The target is a TonB C-terminal domain-containing protein from Weeksellaceae.

Target sequence: MIRKLLYLFLIISAFASGQTESKKEQPKMIYTEKAKFPGGEEAFRAEFHKMVNGYIDLRQYAVNGTFYFTFNIDVNGKIKNLNIVPKVKNSDMFIEDMMFAMKKIKTKWKPALQNDQPVESRYVLSVNFTTDHFDHGD

Starting binder: EDRVVIPDVLRRQPELSAEERERRREERFRRFLENGGKPPPSGLRVTYEVLDENSPAAERRVRLARELEQ

Folding the sequences together gives this model.
């Protein structure tokens, strides 16, 4: 037990020391960083829910199944090229409502990086909708 | 397996002009804020869940979904 803790401590120290020597020899194009919403995925989901629930009365619809919200995050952290697929029978007003709610998300994203430079990137959000079927009479 | 189930939508209200729909959205949001940022506790018939964010599988599903569009 004590020897395992000592090994873990030594590994951490060696890792920190080794990092300084190797950086200069590595290729510059090691990482692409993905676009990130401030506060991460949890914060984005909260904002998405706020805008949908706040603006859109979903009671006007019965929706079942998955829609894909596709968009770009530009170099300034702004949402561009928003589209929602698939466009199916009777979906035009629902899709318009969802696009409206998405456009109300004004939070600036951290753009994707390539070689430490902001680049435009694509984002896909998969959303599954479920409708309770117990009220068609009134 | 890369399958996309065709979703369905049923509209339960008559069509409104784009201007009237936007006015109703803005009025709803004002009420939502007045209620402490909470929707009414009853009457929600549609629920939703964010399944996936920005994965390679999601991109494949987007392509398949576009093929289903009419």
């Amino acid at each position: 037990m004590i020897r395992k803790l000592l090994y873990l401590f030594l590994i951490i120290s060696a890792f920190a020391s080794g990092q300084t020597e190797s950086k200069k020899e590595q290729p510059k194009m090691i990482y692409t960083e993905k676009a990130k919403f401030p506060g991460g995925e949890e914060a984005f989901r909260a904002e998405f829910h706020k805008m949908v629930n706040g603006y859109i009365d979903l009671r006007q619809y019965a929706v079942n199944g998955t829609f894909y919200f596709t968009f770009n995050i530009d170099v300034n952290g702004k949402i561009k090229n928003l589209n929602i697929v698939p466009k199916v029978k009777n979906s035009d007003m629902f899709i318009e409502d969802m696009m409206f709610a998405m456009k109300k998300i004004k939070t600036k994203w951290k753009p994707a990086l390539q070689n430490d430079q902001p680049v435009e990137s694509r984002y896909v959000l998969s959303v599954n909708f479920t409708t309770d079927h117990f009220d068609h009479g009134d | 397996e890369d399958r996309v189930v065709i979703p369905d939508v049923l509209r339960r209200q008559p069509e409104l002009s784009a201007e009237e729909r936007e006015r109703r959205r803005e009025e709803r949001f004002r009420r939502f804020l007045e209620n402490g940022g909470k929707p009414p506790p009853s009457g929600l018939r549609v629920t939703y869940e964010v399944l996936d964010e920005n994965s390679p599988a999601a991109e494949r599903r987007v392509r398949l979904a576009r093929e289903l569009e009419q």

All structures and binding outcomes here are computed predictions, untested by experiment.

The first variant, F32→L in the binder's first helix, was expected to be a weaker binder than the starting design. The phenylalanine had rested against target K50 and G54, while leucine reached only G54. Glycine leaves a helix surface exposed, which a broad ring may cover better.

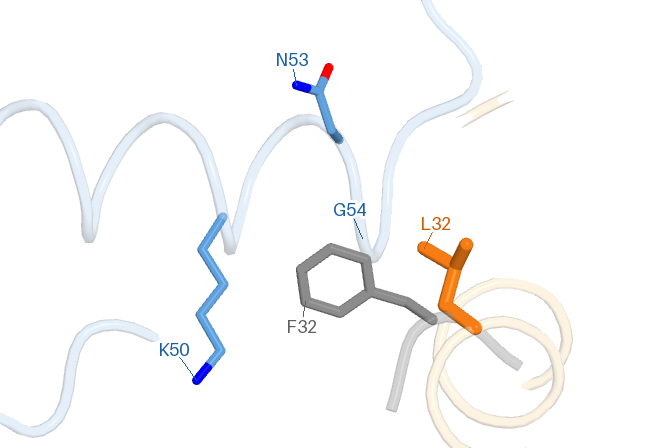
F32→L beside target K50, N53 and G54, with the old side chain gray, the new one orange and target residues blue. Here and below, any dashes link polar atoms that lie close in one sampled model; a bond that most other predictions lack is treated as absent in the text.

With V50→G and L51→E, both in the binder's second strand, computed binding went up. V50 had packed against target R45, F48 and L125, and L51 had made a backbone hydrogen bond to target S126. Their replacements only grazed the target near V124 and S126. The strand appeared to slide along its partner, so the gain may have come from a new alignment. Neither change could be credited alone, and both entered the baseline.

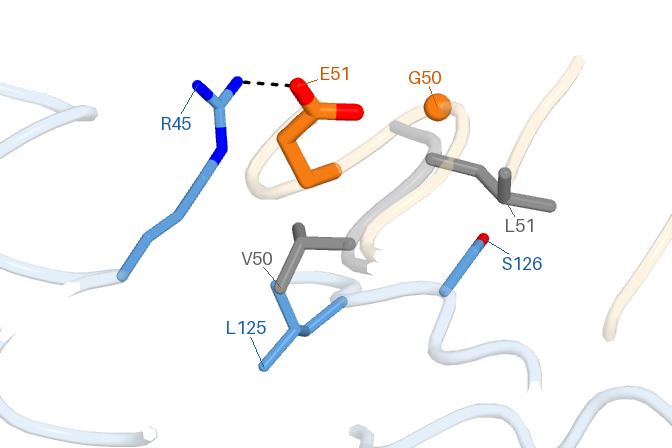
V50→G and L51→E near target R45, L125 and S126, with the old binder laid onto the new pose.

Predicted binding was stronger with V46→I, on the same strand. Valine had touched target F129, and isoleucine kept that contact while reaching H49. The extra carbon probably filled more space without giving up the branched shape that suits strands. I46 joined the baseline.

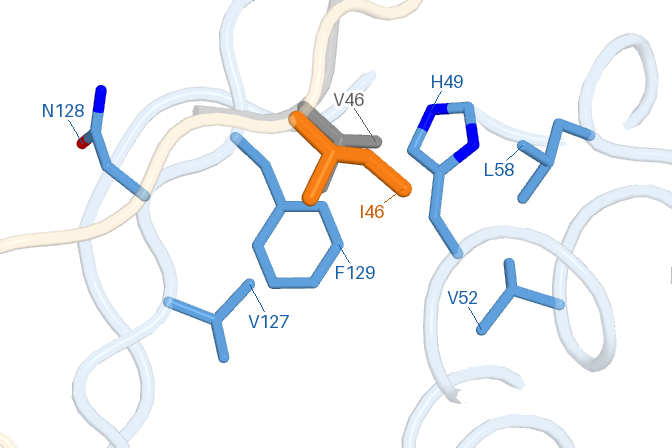
V46→I among target H49, V52, L58, V127 and F129.

Q70→Y, at the binder's C-terminus, was predicted to be neutral. Tyrosine lay against target V88 and K89, where glutamine had no lasting contact. Binder I6 lost its hold on V88, however, perhaps cancelling any gain. The baseline kept Q70.

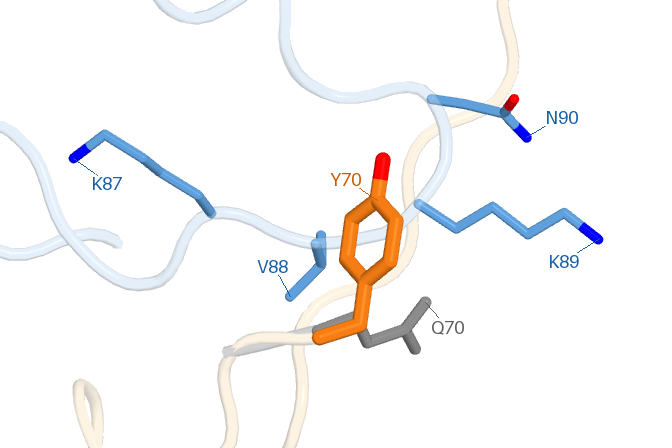
Q70→Y beside target K87, V88, K89 and N90.

Pairing D8→E with V9→A in the first strand lowered computed binding. D8 had made a backbone hydrogen bond to target N64, and V9 had nestled among target V63, F67, N90 and S91. Neither replacement stayed in contact. Alanine may have been too small to anchor the strand, though the changes were not tested separately.

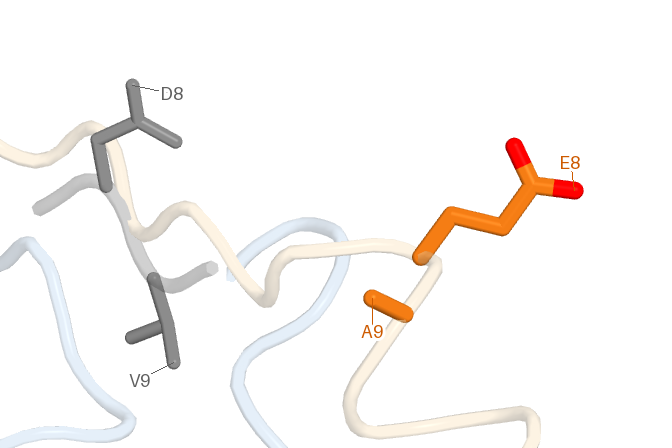
D8→E and V9→A, with the old binder laid onto the new pose and no target residue close enough to draw.

E49→L in the second strand and E69→Q near the C-terminus left predicted binding about level, and were not kept. Leucine preserved the backbone bond to target S126 and added packing on T66 and N128. Glutamine met target P86 and K87 just as glutamate had, suggesting that the charge mattered little.

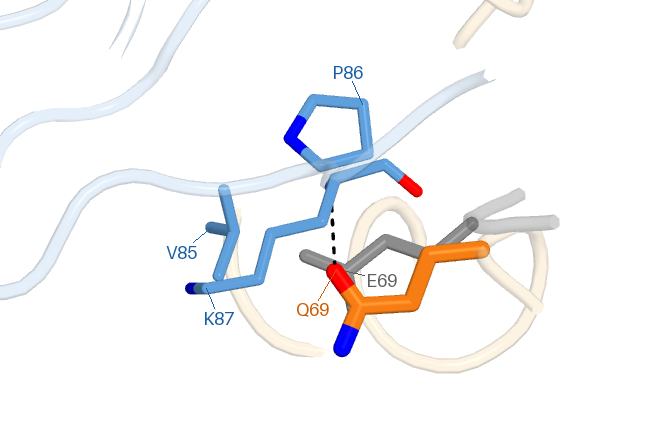
E69→Q beside target V85, P86 and K87.

R28→K in the first helix, together with S42→D in the following loop, made little difference to computed binding. Lysine still lay along target G54 to D57, but lost arginine's hydrogen bond to the I56 backbone and its close approach to the like-charged R59. Aspartate touched target L58 and R59, as serine had. The baseline stayed.

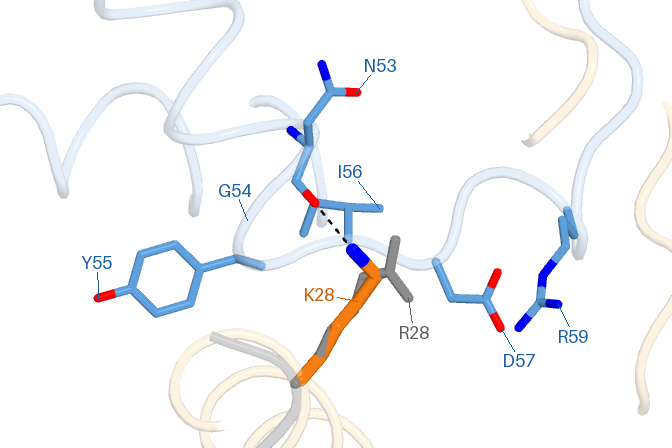
R28→K along target N53 to D57 and R59.

The variant with R28→T and E51→F was expected to be a stronger binder. Threonine touched only target Y55, giving up arginine's hydrogen bonds but removing a positive charge near target R59. In the second strand, E51 had made no lasting contact, whereas phenylalanine settled against target E41, F44, W109, Y123 and L125. Burying a ring in that largely aromatic patch is a plausible explanation, although no variant isolated it. Both changes were carried forward.

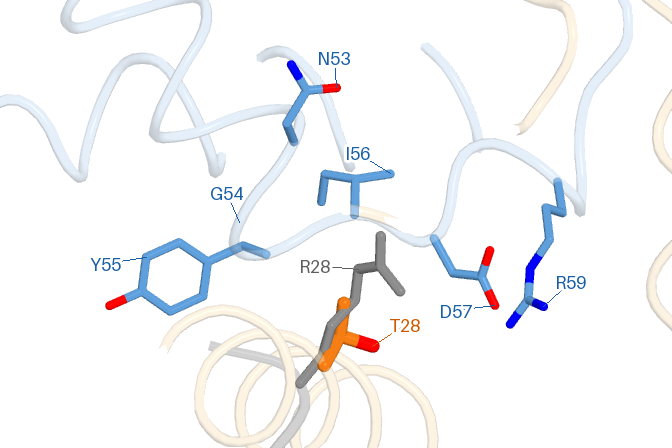
R28→T along target N53 to D57 and R59.

E53→L, at the end of the second strand, was predicted to be harmful. Glutamate had formed hydrogen bonds with target S121 and the backbone of A35. Leucine still packed on target K34 and Y123, but its side chain cannot form such bonds, which probably accounted for the loss.

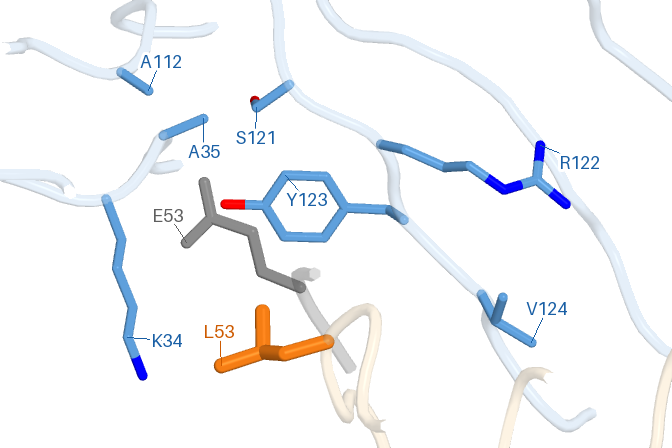
E53→L among target K34, A35, S121 and Y123.

Computed binding went down when F32→L was combined with R45→K in the binder's second strand. Leucine kept only target G54 from the ring's contacts with K50, N53 and G54. Lysine preserved the backbone bond to target T130 but lost the salt bridge to D132.

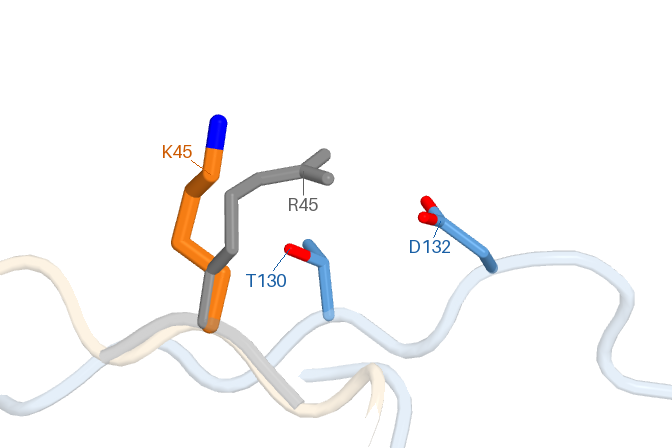
R45→K beside target T130 and D132.

On its own, R45→K was predicted to be harmless, though no improvement, so the baseline kept arginine. The bridge to target D132 disappeared again while the T130 backbone bond held. That bridge therefore seemed dispensable, pointing to F32→L as the cause of the previous drop.

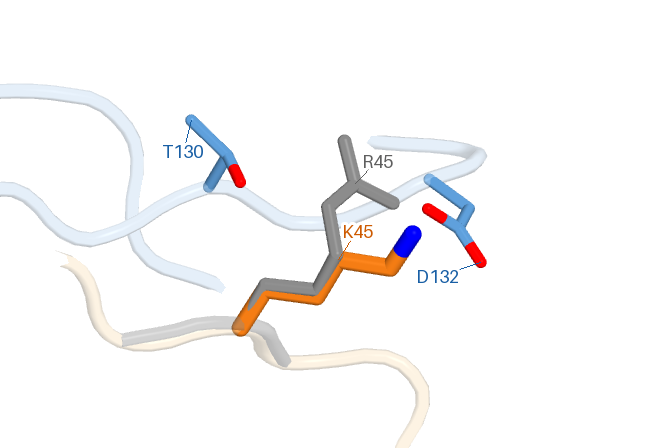
R45→K, as a single change, beside target T130 and D132.

Predicted binding was weaker with P7→L, just before the first strand, and D52→E in the second. Leucine touched the same target residues as proline (G65, F67, P86 and V88), and glutamate kept the backbone bond to target V124. These contacts did not explain the result. Losing proline's rigidity may have mattered, as may binder F51 slipping off target F44.

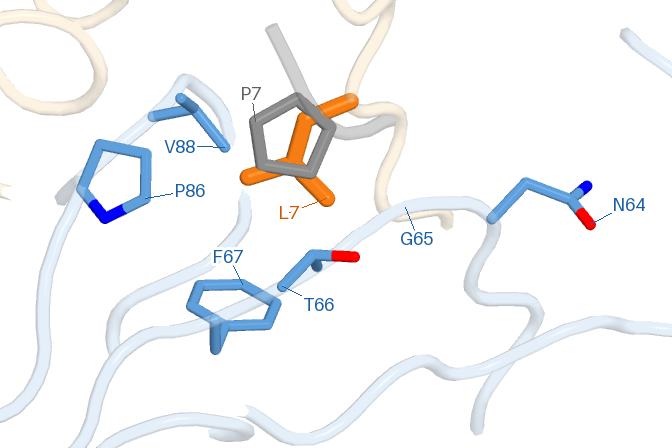
P7→L among target G65, F67, P86 and V88.

L10→K in the first strand and E15→P in the loop after it had no clear effect on computed binding, and were left out. Lysine lost leucine's packing on target A62, F134 and H136 but retained the backbone bond to A62, which may be what counts most here. Proline only brushed target M93, where glutamate had no lasting contact.

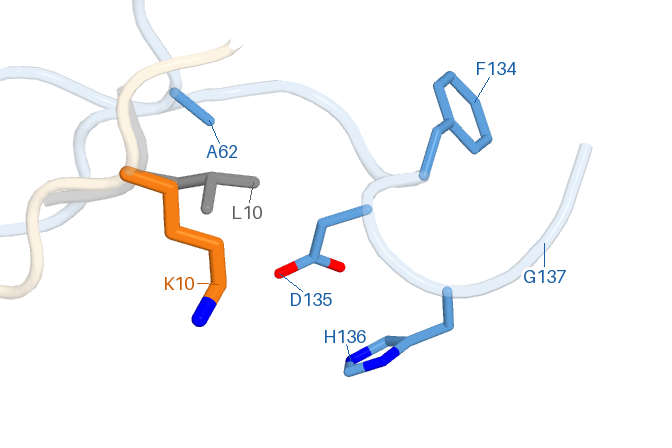
L10→K near target A62, F134 and H136.

Combining F32→L with the loop change P40→K gave a design expected to bind more weakly. Leucine again touched only target G54. Proline had packed on target R59, and lysine put a like charge beside it instead. Repulsion may have contributed, but F32→L had already lowered predicted binding alone.

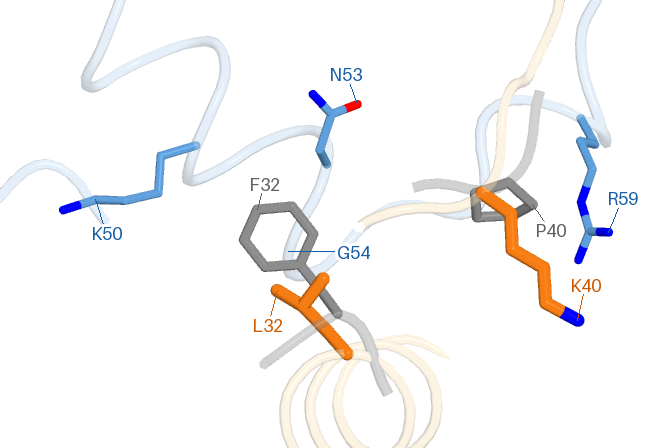
F32→L and P40→K near target K50, N53, G54 and R59.

With F32→H and R61→E, computed binding fell sharply. Histidine made a hydrogen bond to the target N53 backbone but lost contact with K50. In the second helix, glutamate still packed on target Y68 and added a hydrogen bond to it. A smaller, more polar ring at 32 may have been costly, but neither change was isolated, and the contacts did not explain so large a fall.

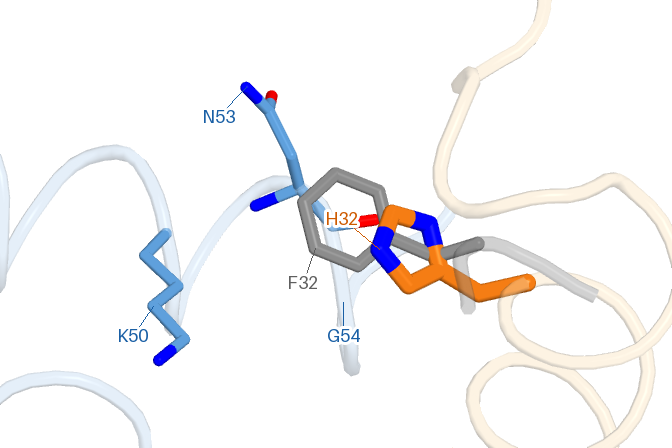
F32→H beside target K50, N53 and G54.

I46→L left predicted binding essentially unchanged, and isoleucine stayed. Leucine retained target H49 and F129 and also touched V127. Both outsize valine by a carbon, so bulk may matter more here than branching.

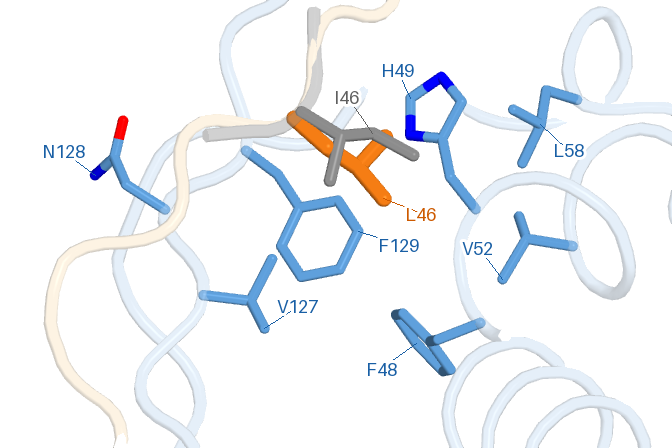
I46→L among target F48, H49, V127 and F129.

The best design overall carried R28→T, V46→I, V50→G and L51→F, the last by way of glutamate. It was expected to be a far stronger binder than the start, and its interface was modelled with confidence.

Final binder: EDRVVIPDVLRRQPELSAEERERRREETFRRFLENGGKPPPSGLRITYEGFDENSPAAERRVRLARELEQ

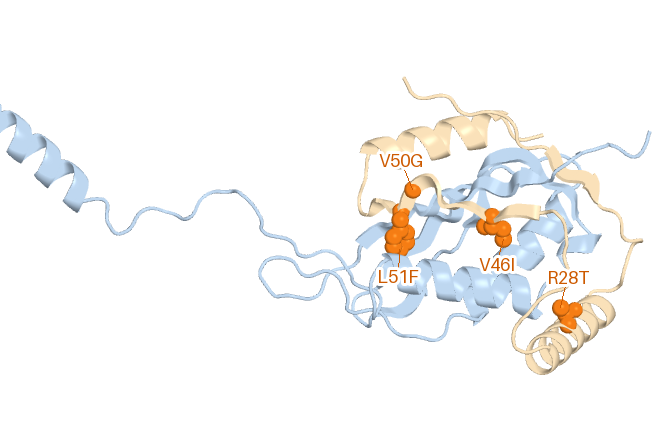
The final complex, with the target pale blue, the binder pale orange and the changed side chains as orange spheres.

For this target, the predictions favor a binder that pairs its backbone with target Q60 to N64 through one strand and with R122 to D132 through another. The second strand did best with isoleucine or leucine at 46, against target H49 and F129, and with glutamate at 53, bonding to target S121 and A35. Phenylalanine at 51, facing target F44, W109 and Y123, also looks favorable, as do G50 and T28, though each arrived with another change. Elsewhere, the predictions support phenylalanine at 32 over target G54 and, less certainly, P7 and V9 against target F67.

Binder positions 10, 45, 49, 69 and 70 appeared more forgiving. The changes to avoid are a smaller side chain at 32, leucine at 53 and, on evidence from paired changes only, alanine at 9 or lysine at 40 beside target R59.